Nanobody variants against ribosomal protein uL14

The target is large ribosomal subunit protein uL14: MIQRQTYLNVADNSGAKKVQVIGIPYAPRKYATLRDVVTVTVKEALPQGNAKKGKIYRAIIVRTAKEVRRPDGSYIKFDDNACVLLNQYGEPLGTRVLGPIAREVRNKGFTKIASLAPEVV

The starting nanobody, numbered sequentially along its chain, is: QVQLQESGGGLVQPGGSLRLSCAASGFTDFIAEGSWVRQAPGEGREWVSRIIWFTGSTYYADSVKGRFTIARDNVKNTLYLLMDSLKSDDTAVYYCARLTENLYTERRTLYWGQGTQVTVSS

Modelled complex:
Amino acid sequence: MIQRQTYLNVADNSGAKKVQVIGIPYAPRKYATLRDVVTVTVKEALPQGNAKKGKIYRAIIVRTAKEVRRPDGSYIKFDDNACVLLNQYGEPLGTRVLGPIAREVRNKGFTKIASLAPEVV
Amino acid sequence: QVQLQESGGGLVQPGGSLRLSCAASGFTDFIAEGSWVRQAPGEGREWVSRIIWFTGSTYYADSVKGRFTIARDNVKNTLYLLMDSLKSDDTAVYYCARLTENLYTERRTLYWGQGTQVTVSS
Repeated sequence: MIQRQTYLNVADNSGAKKVQVIGIPYAPRKYATLRDVVTVTVKEALPQGNAKKGKIYRAIIVRTAKEVRRPDGSYIKFDDNACVLLNQYGEPLGTRVLGPIAREVRNKGFTKIASLAPEVV
Repeated sequence: QVQLQESGGGLVQPGGSLRLSCAASGFTDFIAEGSWVRQAPGEGREWVSRIIWFTGSTYYADSVKGRFTIARDNVKNTLYLLMDSLKSDDTAVYYCARLTENLYTERRTLYWGQGTQVTVSS
């Protein structure tokens, strides 16, 4: 369950490795799930990366460890909670997405992020 | 510095179509929304359409529903208004606007373009 203070892995090559959720601006609930946009602060980053430790970004949730029910009655879950960082224009901050991402991200219209992923499940 | 530049306005006959564009640059804060607002001669400003930048959700004034389409291109950082079935009462200066948000302070700032004239007349 993703909420304020939850840590997320970063599933891109922006240089950030771990982020912490500090806001969920577009959800009426206090929890975020797949394809939701959240506000995060960078807790771990590579020193030469584009994303800097301590900086604040918008991010989209691409994997959740908790099961998400789909309309056909099936469930999807991943081994971790992960996000992709976004620039101020809503495009991926990095150039690659690392590991699988949920189909819900593509269905929401984030087709660029889906195209950079090795697998959309 | 933030710069917004509208283009695509002009003179068109009733029933015609136009595509307005609004290119933007210089944002350091995150873009929250894009919108179009118009002002007819002697009238106040009337909002026309708005798009939530990250989600792509669109909203329209009743006066333009079914005729106008708002769109955005994140890569070009450009906002569009596709106007079909134009009527004489669509004649106005059309302004694009961008709402930004500073993620540290949560302050929101509204930026405006200079406007582009749309004239619907035979």

All structures and changes in binding described here are predictions, not measurements.

1. The first candidate combines F30Y and A32L in the binder's CDR1. F30 lies against target R58, N87 and Q88, while A32 only grazes target Y26. The candidate scores level with its parent, the starting design, which is retained. Y30 keeps the same neighbours and adds a hydrogen bond to the backbone of target L86, and L32 rests on Y26, yet these extra contacts bring no net gain.

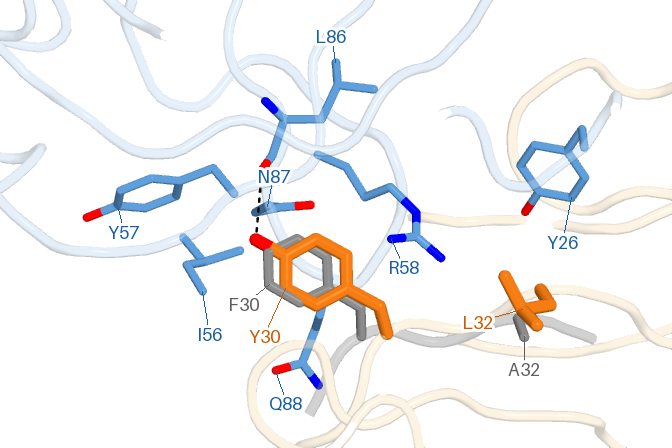
F30Y and A32L, with old side chains in gray, new ones in orange, and target residues including Y26, R58, L86 and Q88 in blue. Dashes in these pictures mark polar contacts in a single prediction; the text follows the consensus of the predictions, so the two can differ.

2. Next come I31Y in CDR1 and L103F in CDR3. I31 makes a backbone-to-backbone hydrogen bond with target Q88 and touches Y89; L103 sits on the target strand at I56, Y57 and R58. The pair is predicted to destabilize the complex and is dropped. No reliable pose emerges. Either aromatic ring may be too bulky for its site, but the two effects cannot be separated.

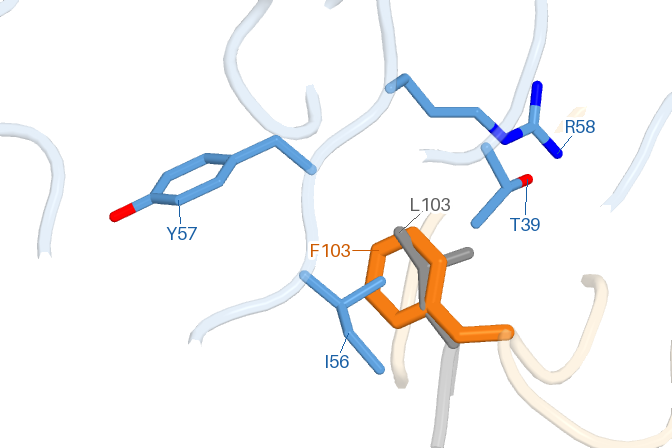
L103F beside target T39, I56, Y57 and R58.

3. L103I alone changes the leucine that covers target I56, Y57 and R58. This candidate is predicted to bind more weakly, so leucine stays. The binder cannot be placed with confidence. Since isoleucine is the same size and similarly hydrophobic, shape probably matters here, and branching next to the backbone may fit the strand poorly.

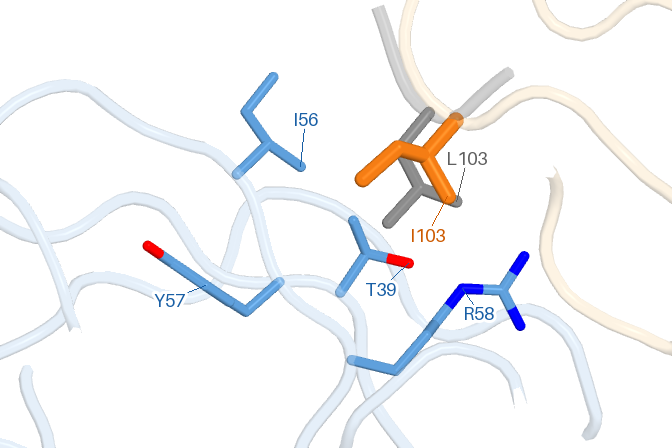
L103I with target T39 and I56 to R58.

4. A32L is now made by itself, replacing the alanine that skims target Y26. It scores above the parent and is carried forward. L32 only brushes target Y26 and R58, but its surroundings shift: the backbone of binder D29 gains a hydrogen bond to target Q88, and binder F30 reaches target G90. Binder W53 trades its hydrogen bond to target Y89 for packing, while binder F27 and F54 lose contact with target Y89 and R58, respectively. The benefit may be indirect, through the seating of CDR1, and it suggests that F30Y cancels a gain in candidate 1.

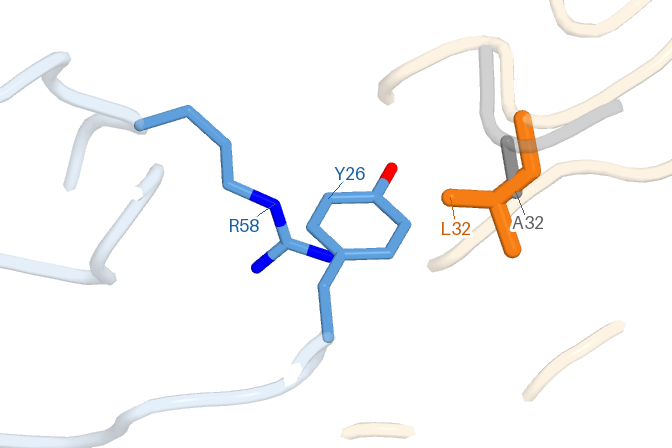
A32L near target Y26 and R58.

5. F30T and E101Y alter two partners of target R58. Binder F30 packs against it and against N87, Q88 and G90, while E101 in CDR3 forms a salt bridge with it. Predicted binding is much weaker, and the parent stands. There is no trustworthy pose to inspect, but losing a broad aromatic surface, a complementary charge or both could account for the drop.

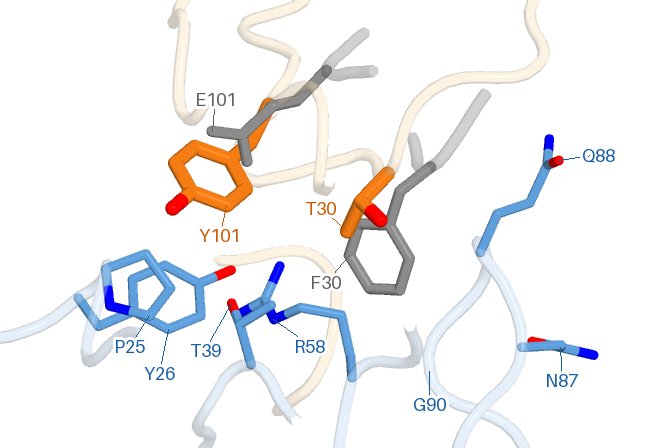
F30T and E101Y among target residues including Y26, R58, N87 and Q88.

6. This candidate pairs W53Y in CDR2 with Y104R in CDR3. W53 leans on target Y89, and Y104 on target I56. Together the mutations are predicted to stabilize the complex greatly, and both enter the parent. Y53 and R104 keep those same partners, and binder I31 now also packs against target Q88. A smaller ring may sit more easily beside Y89, and arginine's aliphatic stem can still cover I56. The contacts hardly explain so large a gain, however, and neither mutation can be credited alone.

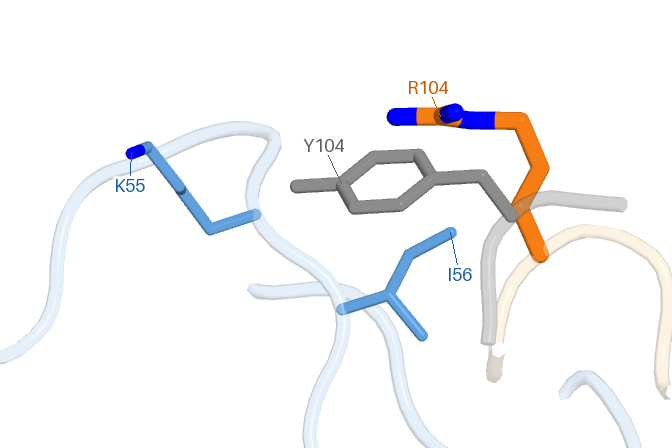
Y104R next to target K55 and I56.

7. Y53W restores tryptophan where the binder meets target Y89, and E101F replaces the glutamate paired with target R58. The candidate scores far below the parent and is discarded. Its pose is uncertain. The reversion may contribute, but both candidates that exchange E101 for an aromatic residue fare badly, which points to the salt bridge.

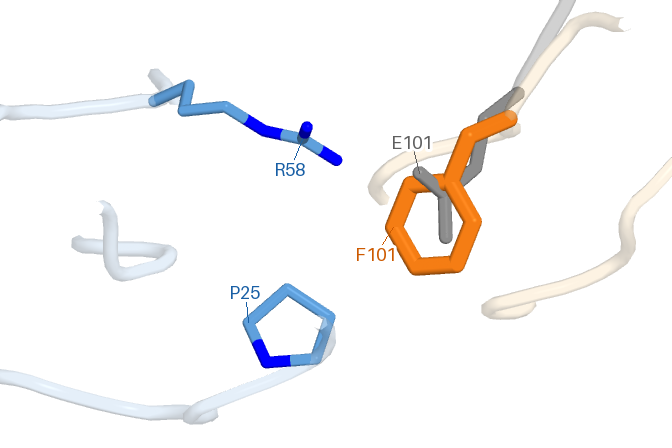
E101F with target P25 and R58.

8. T28I in CDR1 and R108Y in CDR3 change peripheral residues, which lightly touch target Q88 and Y26, respectively. Weaker binding is predicted, and neither is kept. I28 remains marginal, and Y108 has no persistent partner. Target Q88 loses its hydrogen bonds to the backbone of binder F27 and D29, along with its packing against binder I31. Disturbance of this CDR1 segment is a likely cause, though either mutation could be responsible.

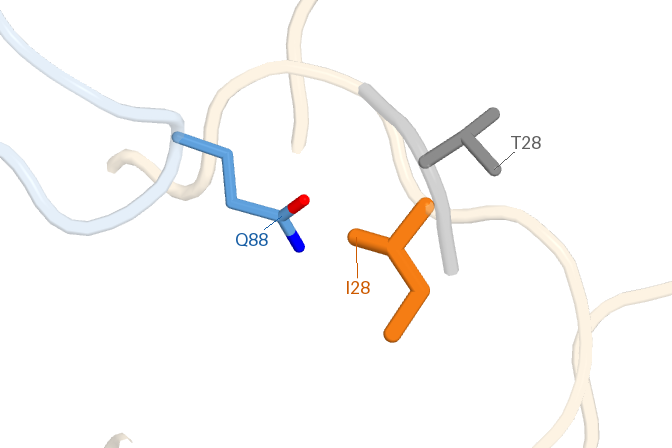
T28I beside target Q88.

9. F30M and L32R are made together in CDR1, where F30 contacts target R58, N87, Q88 and G90, and L32 just reaches target Y26. They are predicted to destabilize the complex severely, leaving the parent in place. M30 holds only R58 and Q88. R32 packs against Y26 and hydrogen-bonds to it, but also brings positive charge close to R58. Reduced packing and repulsion may both contribute.

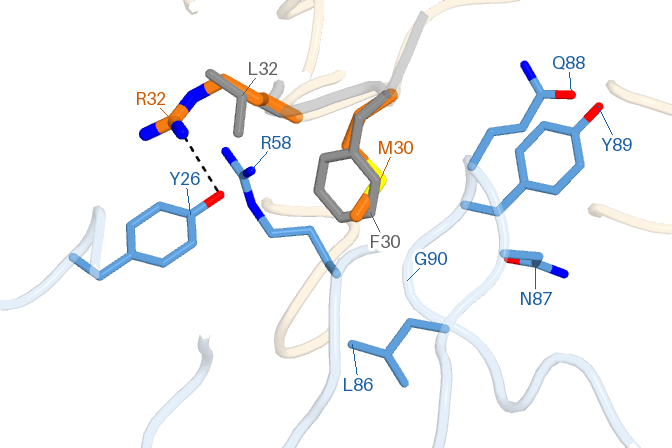
F30M and L32R with target Y26, R58 and L86 to G90.

10. F54L and T55K change adjacent CDR2 residues. F54 lies across target V37, L86, G90 and F110, while T55 has only a glancing contact with F110. This candidate is predicted to bind much more tightly and becomes the parent. L54 retains only the F110 contact. K55 also lies against F110 and hydrogen-bonds to the backbone of K108 in a target helix, despite their like charges. Leucine may relieve crowding, or lysine may add a useful anchor; this pair alone cannot tell us which.

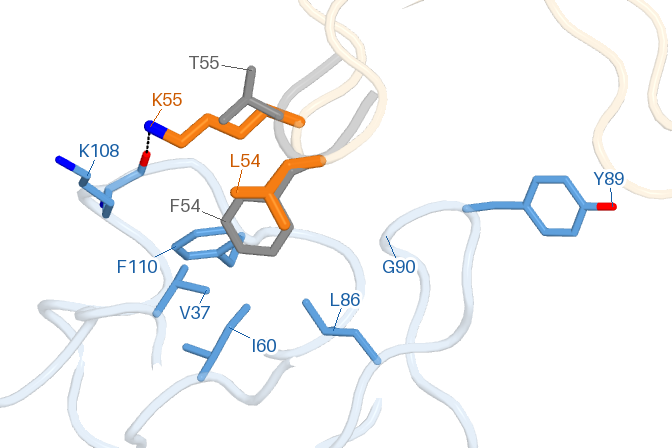
F54L and T55K facing target residues including V37, L86, K108 and F110.

11. K55D reverses the charge of the binder lysine that touches target F110 and bonds to the backbone of target K108. Predicted binding is essentially unchanged, and the parent keeps lysine. D55 makes no lasting contact, so the lysine's interactions seem to be worth little overall, perhaps because repulsion offsets them. That makes F54L the likelier source of the preceding gain.

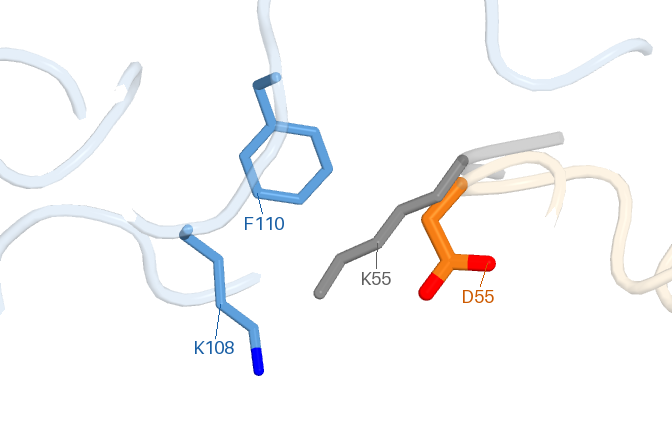
K55D near target K108 and F110.

12. L32I swaps the binder leucine at the edge of target Y26 for its isomer. The candidate scores about the same as the parent and is not adopted. I32 has no stable contact with the target, consistent with hydrophobic bulk here acting indirectly.

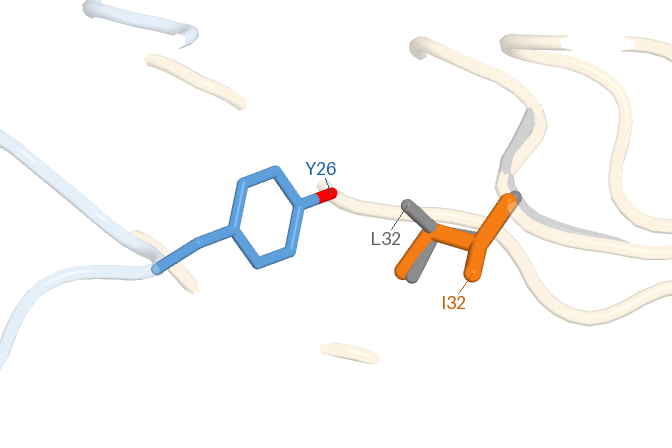
L32I with target Y26.

13. K55T removes the binder lysine beside target K108 and F110, while N102D changes a CDR3 residue with no regular target partner. No appreciable change in binding is predicted, and the parent stays. Neither T55 nor D102 engages the target steadily. Tolerance of the original threonine again suggests that L54 supplies the improvement in candidate 10.

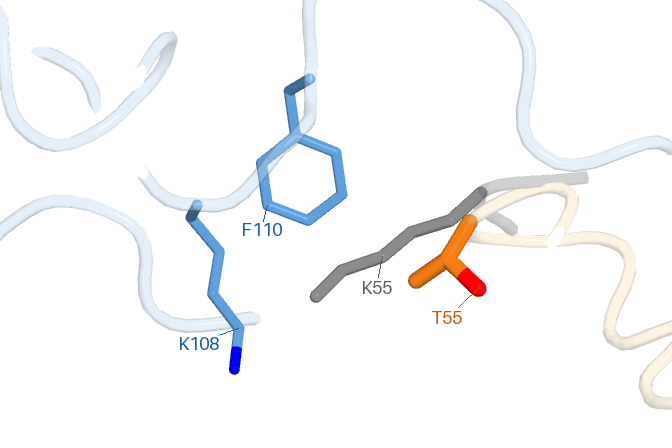
K55T alongside target K108 and F110.

14. Y53D puts a short, acidic side chain in place of the binder ring that rests on target Y89. It scores far below the parent and is rejected. D53 loses steady contact with the target. Binder I31 also stops packing against target Q88, and binder K55 loses its hydrogen bond to target K108. The ring therefore appears both to cover Y89 and to help position the surrounding interface.

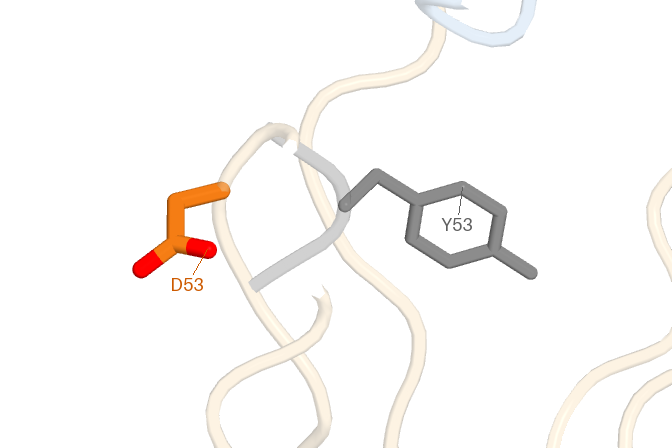
Y53D, with the old binder overlaid on the new pose and no target residue near enough to draw.

15. K55R and R108K exchange basic residues in the binder. K55 contacts target F110 and the backbone of target K108, whereas binder R108 has no consistent partner. The candidate scores on a par with the parent, which is retained. R55 reproduces the hydrogen bond and packing, the new binder K108 stays unengaged, and binder L54 picks up target V37. Both mutated positions seem indifferent to which basic side chain they carry.

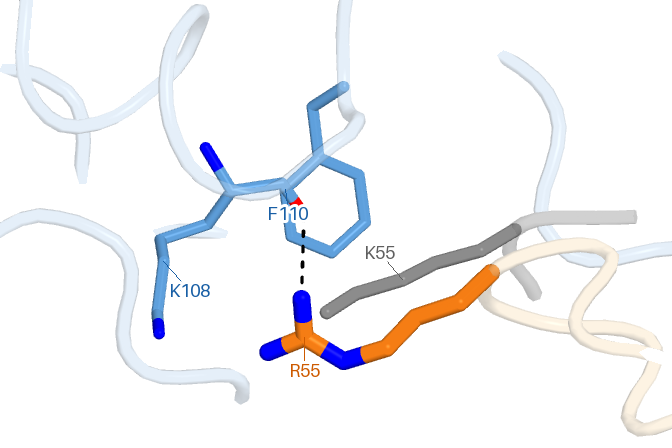
K55R beside target K108 and F110.

16. D29S accompanies Y53H. Binder D29 hydrogen-bonds through its backbone to target Q88, and Y53 lies against target Y89. The complex is predicted to be strongly destabilized, so both mutations are dropped. S29 keeps the bond and H53 still meets Y89, leaving the loss unexplained by contacts. The smaller, more polar histidine may be a poor substitute for tyrosine, but removing the aspartate could matter too.

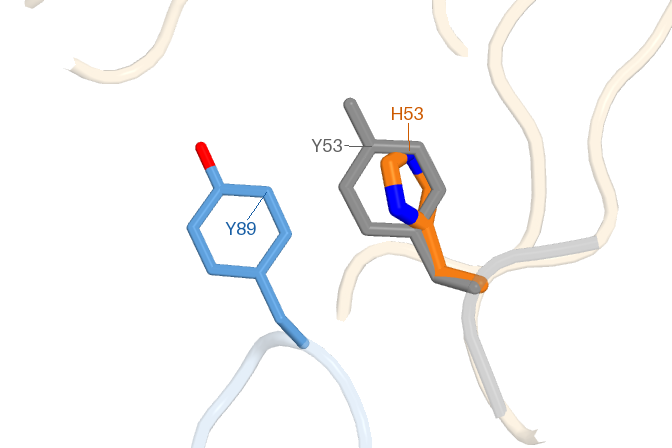
Y53H against target Y89.

17. K55D is now combined with R108K. Binder K55 reaches target K108 and F110, while binder R108 holds no steady contact. Predicted binding stays about level, and the parent is unchanged. Neither new side chain settles on the target, supporting the view that positive charge at binder position 55 is dispensable.

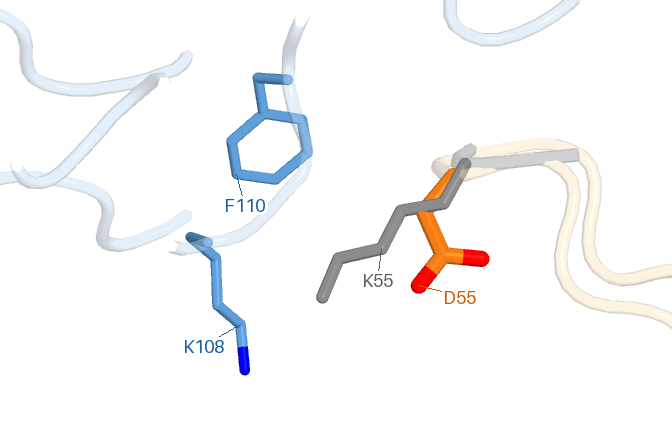
K55D with target K108 and F110.

18. D29T and L54G change the binder residue whose backbone bonds to target Q88 and the leucine that contacts target F110. The candidate is predicted to bind far more weakly and is set aside. T29 preserves the bond, but G54 only skims target Y89, G90 and F110. Binder N77 loses its hydrogen bond to Y89, and the charge of binder K55 is no longer near target K108. Glycine probably costs hydrophobic packing and loosens CDR2, although D29T may share the blame.

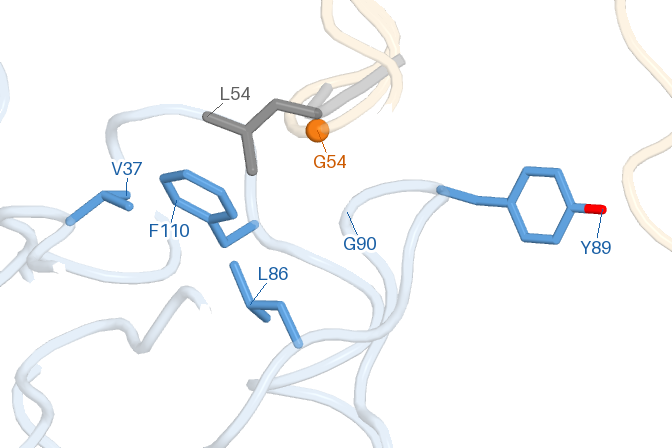
L54G among target V37, L86, Y89, G90 and F110.

The best design overall is candidate 10, which carries A32L, W53Y, F54L, T55K and Y104R. It has a confidently modelled interface and is predicted to bind much more tightly than the start.

Its sequence is: QVQLQESGGGLVQPGGSLRLSCAASGFTDFILEGSWVRQAPGEGREWVSRIIYLKGSTYYADSVKGRFTIARDNVKNTLYLLMDSLKSDDTAVYYCARLTENLRTERRTLYWGQGTQVTVSS

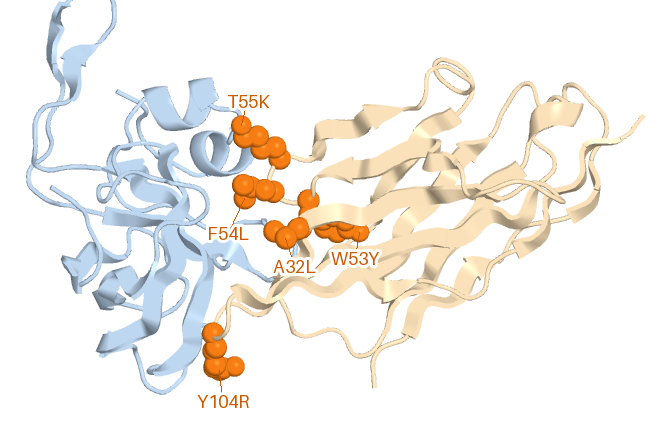
The whole final complex, with the target in pale blue, the binder in pale orange and side chains that differ from the start as orange spheres.

The predictions favor a binder that grips the target loop from Q88 to E91. In CDR1, the backbones of F27, D29 and I31 hydrogen-bond to target Q88, phenylalanine at 30 spans that loop and target R58, and leucine or isoleucine suits position 32. In CDR2, tyrosine is favored at 53 against target Y89, and leucine at 54 against target F110. Framework residues R72, N74 and N77, which are never varied, add hydrogen bonds to target Y89 or E91.

Along the target strand from I56 to R58, the favored CDR3 has glutamate at 101 for the salt bridge and leucine at 103 for packing. Arginine at 104 covers I56, though its benefit is not separated from that of Y53. Binder position 55 accepts basic, acidic or neutral polar side chains, and binder position 108 takes either arginine or lysine.

The clearest things to avoid are aspartate at binder position 53 and isoleucine at 103. With less certainty, because the mutations come in pairs, the predictions also argue against replacing binder D29, F30 or E101, altering T28, enlarging I31, stripping the side chain from position 54, or placing positive charge beside target R58.